Mutational analysis of a minibinder against an LprI-like protein

The target was the lysozyme inhibitor LprI-like N-terminal domain-containing protein.

Target sequence: MSLPRSLLLLTALILPALPVQAKEPQYSVTYDRCMDTSGGVTVEMLDCNAAELKRHDARLNAQYKAALAAHGETQQALLREAQRQWIKYRDANCSFYAQLTGGTMDRLNSSSCVLEATARRADELEGLAGM

Starting binder sequence: MRRRKRMAGARRGFRGFWRIIVDGENIIVIIFQHLNKIYLMFNLSDGTEFTVSLTFSSEEEADRAAEELEDFFELLEELSQ

Predicted structure:
């Protein structure tokens, strides 16, 4: 006795959706090289993060403008509100790491938090812009 | 045993931290990964900080090692309470 068609259809619908697992944001080759040469020195790693953040902050702003331009007034209003809340969330979330140990590693972890959050949001906004 | 520290995505960045108590003193261990390299960053209660760098032949080996280190430090954290 084979499985019912309705069960097979549900399985097929669920499986393709699962690949949306959060993938690592794409960082530049320059960033990877910078981190590789840092030798684990916190100040050097912070400089790598700052330079890469500048690149993704520019991406985020460009994709935000593109996403607004791709939609009408209702979606624009929702996106502006979402972006304001996202900025507040990112800053609050990453401040957790900024005071975790009291040591210099806190700055590194906080900066990495901001970098990753910004790169991911830029990817999300890019998706909205392509709708 | 359950471990839920924020892991950076594909083998980059903060993987977690643990607070291990030794003789009543807190030792904080942070795992930070960049591709095939793992940095174990230690913060001692007297403010001393130091880093141990581990380099692996591949990103897959580094990822596997990081998971084993996470499990190990999680166990030490529990046992030290």
């Amino acid at each position: 006795m084979s499985l019912p068609r309705s069960l097979l259809l549900l399985t097929a619908l669920i499986l393709p959706a699962l690949p949306v697992q959060a993938k690592e944001p794409q960082y530049s080759v320059t960033y990877d090289r910078c981190m590789d040469t840092s030798g684990g020195v916190t100040v050097e790693m912070l400089d790598c993060n700052a330079a890469e953040l500048k690149r993704h902050d520019a991406r985020l702003n460009a994709q935000y403008k593109a996403a607004l331009a791709a939609h009408g007034e209702t979606q624009q209003a929702l996106l502006r509100e979402a972006q304001r809340q996202w900025i507040k969330y990112r800053d609050a979330n990453c401040s957790f790491y900024a005071q975790l140990t009291g040591g210099t590693m806190d700055r590194l972890n906080s900066s990495s938090c901001v970098l990753e959050a910004t790169a991911r949001r830029a990817d999300e906004l890019e998706g909205l812009a392509g709708m | 045993m359950r471990r839920r520290k924020r892991m950076a995505g594909a083998r980059r960045g903060f993987r977690g931290f643990w607070r291990i108590i030794v003789d009543g003193e807190n030792i904080i261990v942070i795992i930070f990964q960049h591709l095939n390299k793992i940095y174990l960053m230690f913060n001692l209660s007297d403010g001393t900080e130091f880093t141990v760098s581990l380099t692996f032949s591949s990103e897959e080996e580094a990822d596997r090692a990081a998971e084993e280190l996470e499990d190990f430090f999680e166990l030490l954290e529990e046992l030290s309470q």

All structures and binding effects described here were predicted by computation, not measured.

1. The first mutant carried M41F, in strand 3 of the binder, where Met41 lay against target Met105 and Leu108. Following this mutation, the binder was predicted to bind about as tightly as the starting sequence, which remained the working design. Phe41 kept only the Met105 contact, so a rigid ring seemed to offer nothing over the flexible methionine.

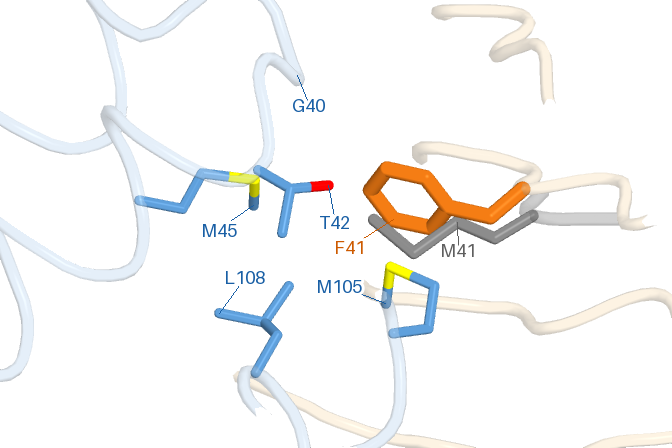
M41F, with the old side chain gray, the new one orange and target residues, including Met45, Met105 and Leu108, blue. Here and below, any dashes link polar atoms that lie close in one sampled model; the text follows the consensus of the predictions, so the two can differ.

2. R6Y replaced a binder loop arginine that had no stable contact with the target. In the model, this mutant bound much as before, and it was not kept. Tyr6 likewise found no lasting partner. Elsewhere, binder His34 gained a hydrogen bond to target Asp32, while binder Tyr39 lost contact with target Gly39.

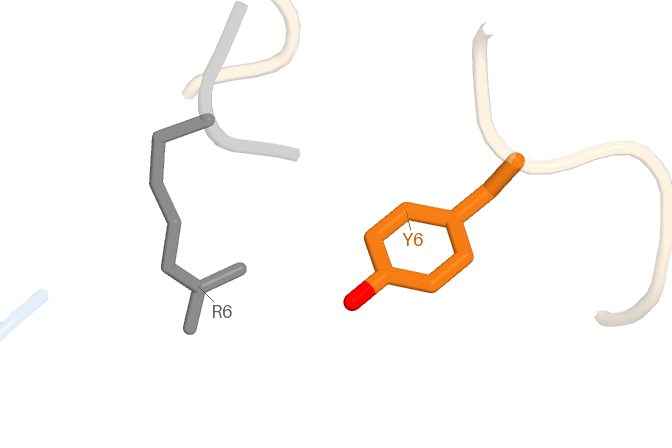
R6Y, with the old binder laid onto the new pose and no target residue near enough to draw.

3. R11P+F14M changed two binder loop residues: Arg11 had no settled contact, and Phe14 rested on target Tyr97 and Asn109. The binder's predicted grip was thereby tightened, and this mutant became the working design. Pro11 nestled against target Tyr97, Asn109, Ser112 and Cys113, while Met14 retained the phenylalanine's partners. Binder Arg12 switched its salt bridge from target Asp32 to Glu24, and binder Arg12 and Ser53 gained hydrogen bonds to the target backbone at Pro25 and Gly39, respectively. Proline may have stiffened the loop while adding packing, but neither mutation was tested alone.

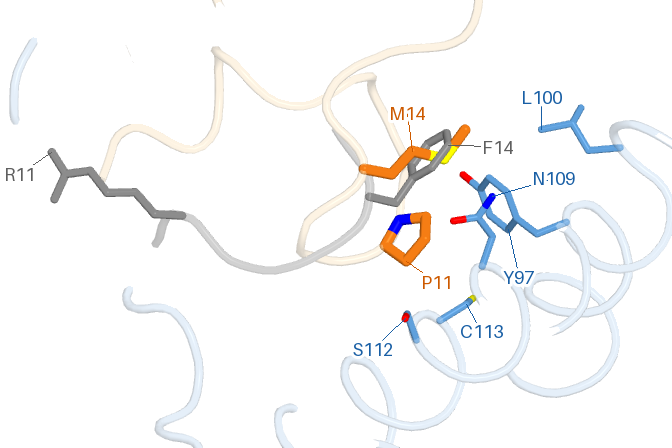
R11P+F14M beside target Tyr97, Leu100, Asn109, Ser112 and Cys113.

4. A10V enlarged binder Ala10, a loop residue whose backbone was hydrogen-bonded to target Tyr97. With valine in place, the binder appeared in the prediction to match the working design, which was retained. Val10 only grazed Tyr97, and binder Arg6 formed a salt bridge with target Glu24. The added methyl groups apparently found little to cover.

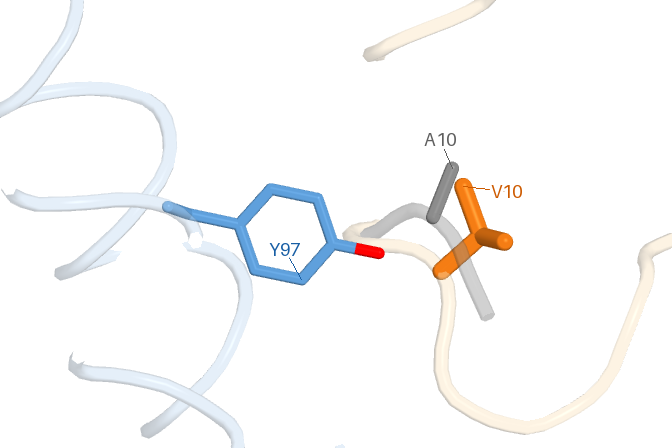
A10V beside target Tyr97.

5. M14H+T51F altered binder Met14, which contacted target Tyr97 and Asn109, and Thr51 in strand 4, which just reached target Gly40. As a result, predicted affinity was lost, and the pair was discarded. The complex could not be modelled reliably, so no contacts were available to explain the loss. A polar histidine at a packing site or a bulky ring near the target's loop could have been responsible.

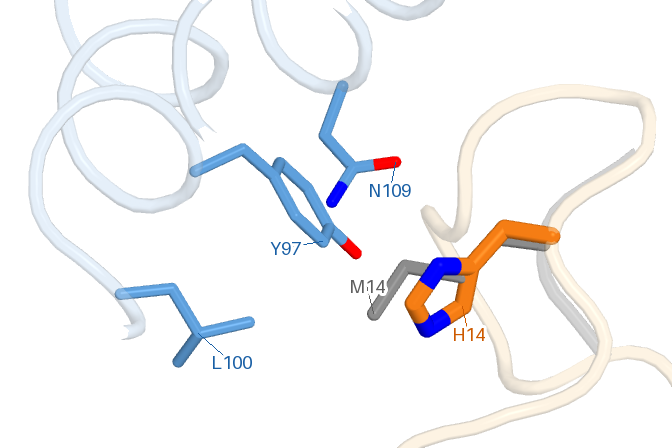
The M14H site with target Tyr97, Leu100 and Asn109.

6. A10W returned to binder Ala10, with its backbone hydrogen bond to target Tyr97. Computed affinity held steady, and alanine stayed. Despite its size, Trp10 merely brushed target Tyr97 and Glu116. Together with the valine result, this suggested that the position faced no pocket for a larger side chain.

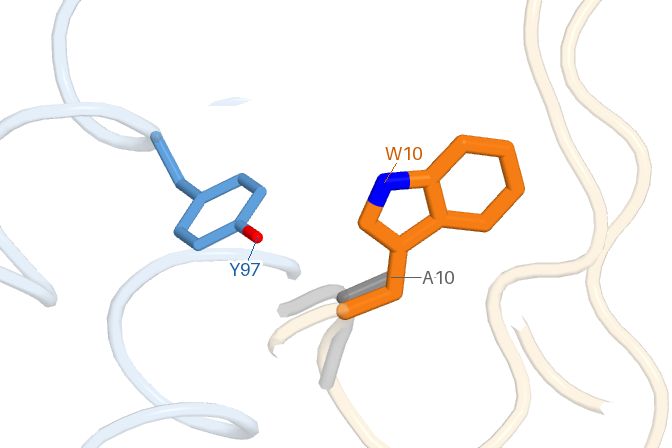
A10W beside target Tyr97.

7. N43M replaced binder Asn43, in strand 3, which leaned on target Met105. Following the mutation, the binder was expected to bind about as tightly as the working design, which stood unchanged. Met43 lay against target Thr101 instead, probably exchanging one contact for another of similar worth.

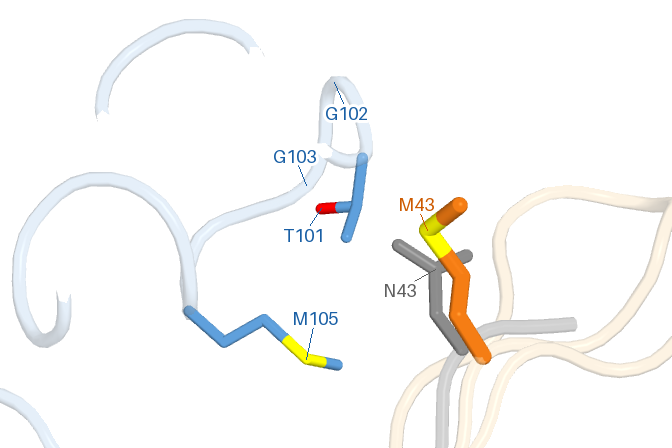
N43M with target Thr101, Gly102, Gly103 and Met105.

8. N43Q lengthened the same asparagine next to target Met105 while preserving its amide. The modelled binder bound as readily as before, and the mutation was set aside. Gln43 skimmed target Thr101, Gly102, Gly103 and Met105, and binder Tyr39 gained a hydrogen bond to the backbone of target Met35. The extra reach seemed to bring the amide no firm partner.

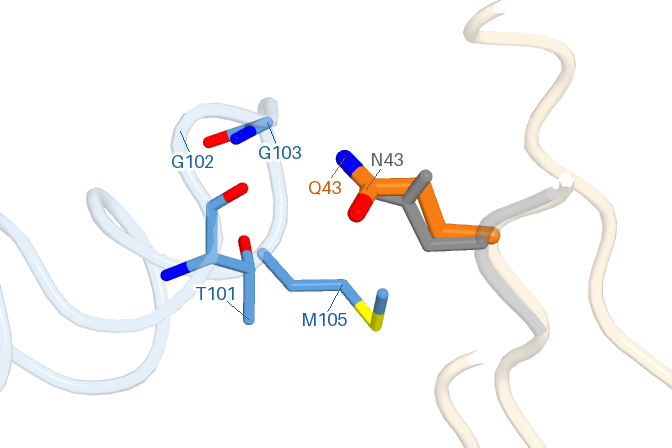
N43Q with target Thr101, Gly102, Gly103 and Met105.

9. I30G removed the side chain of binder Ile30, in strand 2, which pressed against target Met105. The predicted grip was thereby greatly tightened, and the mutant became the working design. Gly30 scarcely met Met105. Binder Tyr39 gained a hydrogen bond to the backbone of target Met35 and lost contact with target Gly39, while binder Met41 lost a contact with target Met45. Glycine usually destabilizes a strand, but here the isoleucine may have crowded Met105, and removing it may have let the sheet settle better onto the target's helices.

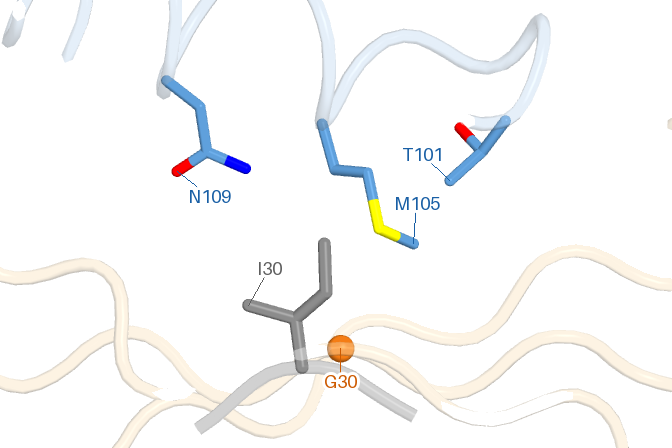
I30G with target Thr101, Met105 and Asn109.

10. K5R exchanged one positive residue for another at binder Lys5, a loop position without a persistent target contact. With arginine in place, the binder appeared to equal the working design in computed affinity, and lysine was retained. Arg5 was similarly unengaged, which probably explained the result.

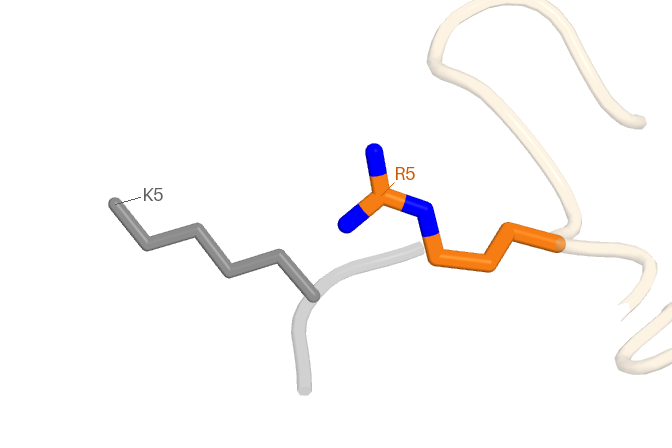
K5R, with the old binder superimposed on the new pose and no target residue close enough to show.

11. S53V replaced binder Ser53, in strand 4, which was hydrogen-bonded to the backbone of target Gly39. As a result, predicted affinity was gained, and the mutation joined the working design. Val53 only lightly touched target Gly39 and Gly40, while the backbone of binder Arg12 gained a hydrogen bond to target Ser112. The local contacts did not explain the gain; valine's preference for strands may have steadied the sheet.

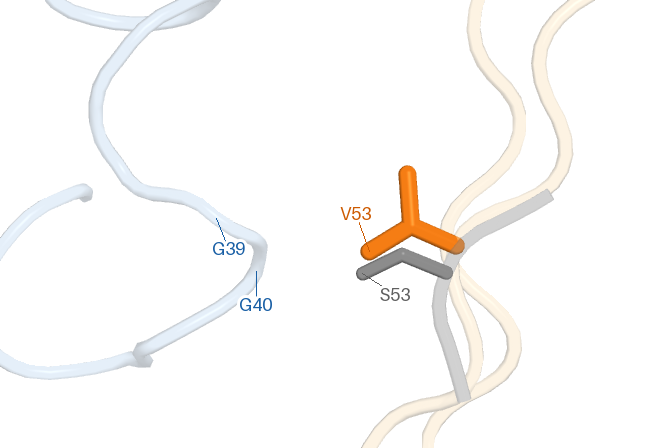
S53V beside target Gly39 and Gly40.

12. N43Y placed a ring at binder Asn43, which by then made only glancing contact with target Thr101, Gly103 and Met105. Modelled affinity stayed level, and the working design was unchanged. Tyr43 lay along target Thr101, Gly102 and Gly103, and binder Arg6 formed a salt bridge with target Glu116. Covering more of this glycine-rich loop was apparently worth little.

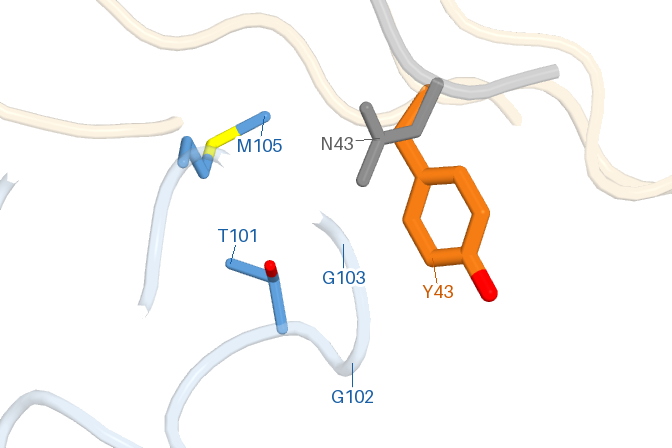
N43Y with target Thr101, Gly102, Gly103 and Met105.

13. M7Q put a polar residue in place of binder Met7, in a loop, which had no regular contact with the target. Following this change, the binder was predicted to bind about as tightly as before, and it was not carried forward. Gln7 made no lasting contact either, consistent with a position outside the interface.

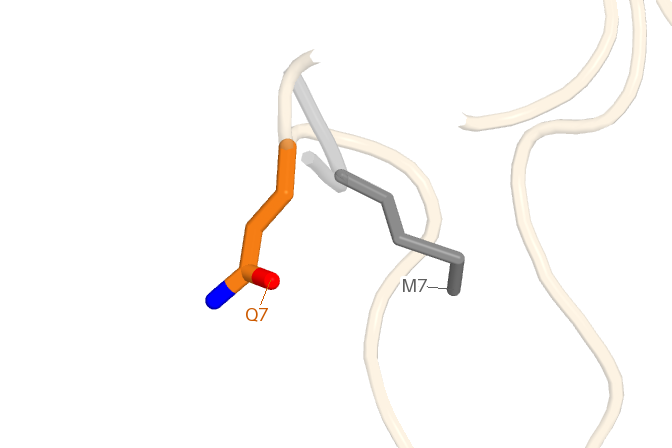
M7Q, with no target residue near enough to draw.

14. E49L replaced binder Glu49, in strand 4, which lay against target Gly103 and Thr104 and was hydrogen-bonded to both the backbone and the side chain of Thr104. The computed grip was thereby loosened, so glutamate stayed. Leu49 still touched Thr104, but its side chain could not form those bonds. Binder Asn43 picked up a contact with target Gly103 and a bond to the Thr104 backbone, while binder Arg19 lost its bond to the backbone of target Leu100. A carboxylate probably suited Thr104 because it begins a helix, where backbone NH groups need acceptors.

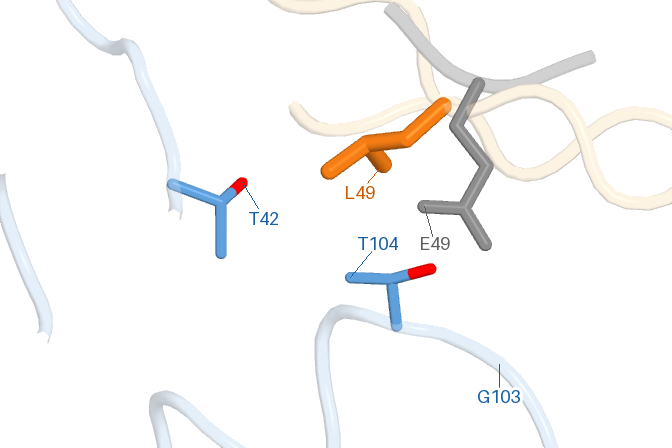
E49L with target Thr42, Gly103 and Thr104.

15. I28Y+F32H changed two residues in binder strand 2. Ile28 contacted target Thr101 and Met105, and Phe32 sat among target Met35, Met45, Leu108 and Ser112. With both mutations in place, the binder was predicted to underperform the working design, and neither was kept. Tyr28 retained only Thr101, and His32 only Leu108. Binder Arg12 and Arg19 lost their hydrogen bonds to target Ser112 and Leu100, although Arg12 reached target Glu24 and binder Lys37 formed a salt bridge with target Asp36. Histidine plausibly fitted the largely nonpolar patch poorly, but its effect could not be separated from the tyrosine's.

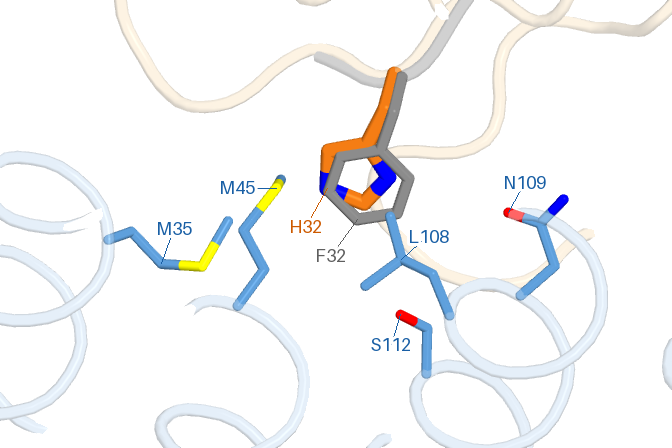
F32H with target Met35, Met45, Leu108, Asn109 and Ser112.

16. G30S added a small side chain at binder Gly30, which hardly reached target Met105. Predicted affinity fell, and glycine was retained. Ser30 pressed on Met105, binder Ile28 lost its contact with that residue, and binder Phe32 exchanged target Ser112 for Met105. Binder Arg19 lost its bond to target Leu100, while binder Lys37 and Asn43 gained contacts with target Asp36 and Gly103, respectively. Since both polar serine and nonpolar isoleucine fared worse than glycine, lack of room was a likelier cause than polarity.

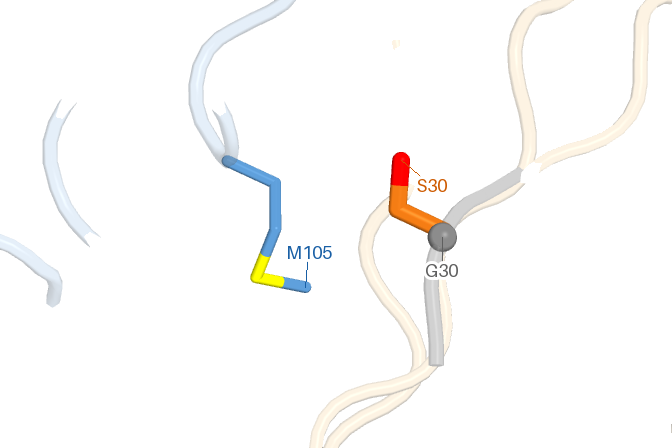
G30S beside target Met105.

17. M41L+N43M altered binder strand 3, where Met41 contacted target Met105 and Leu108, and Asn43 grazed target Thr101, Gly103 and Met105. Predicted affinity was neither gained nor lost, and the pair was not adopted. Leu41 kept only Met105, while Met43 covered target Thr101, Gly102 and Gly103. As the single mutants had suggested, both positions seemed tolerant.

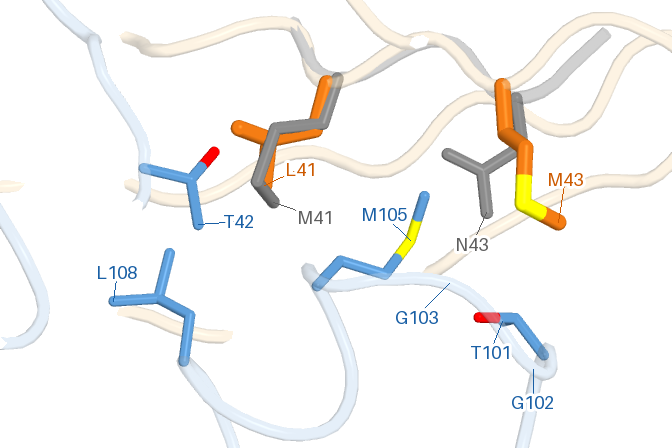
M41L+N43M with target residues including Thr101, Gly103, Met105 and Leu108.

The best design overall carried R11P+F14M+I30G+S53V. It was predicted to bind far better than the starting binder, and its interface was modelled with confidence.

Final binder sequence: MRRRKRMAGAPRGMRGFWRIIVDGENIIVGIFQHLNKIYLMFNLSDGTEFTVVLTFSSEEEADRAAEELEDFFELLEELSQ

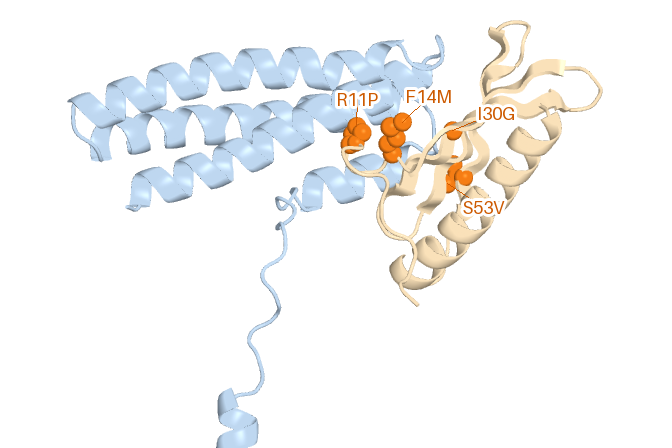
The whole final complex, with the target pale blue, the binder pale orange and side chains that differ from the start as orange spheres.

Against this target, the predictions favored a binder sheet that left room for target Met105, with glycine at position 30 and nonpolar residues nearby. Binder Ile28 met target Thr101 and Met105, binder Phe32 covered target Met35, Met45 and Leu108, and position 41 accepted methionine, phenylalanine or leucine. They also favored glutamate at binder position 49, hydrogen-bonded to target Thr104, valine over serine at 53, and the loop pair Pro11 and Met14 against target Tyr97 and its neighbors. Binder Arg12, Arg19, His34 and Tyr39 supplied further hydrogen bonds, although none was varied.

The substitutions tried at binder positions 5, 6, 7, 10 and 43 made little predicted difference. The changes to avoid, according to the predictions, were a side chain at 30, even one as small as serine's, a nonpolar replacement such as leucine at 49, and the combinations M14H+T51F and I28Y+F32H.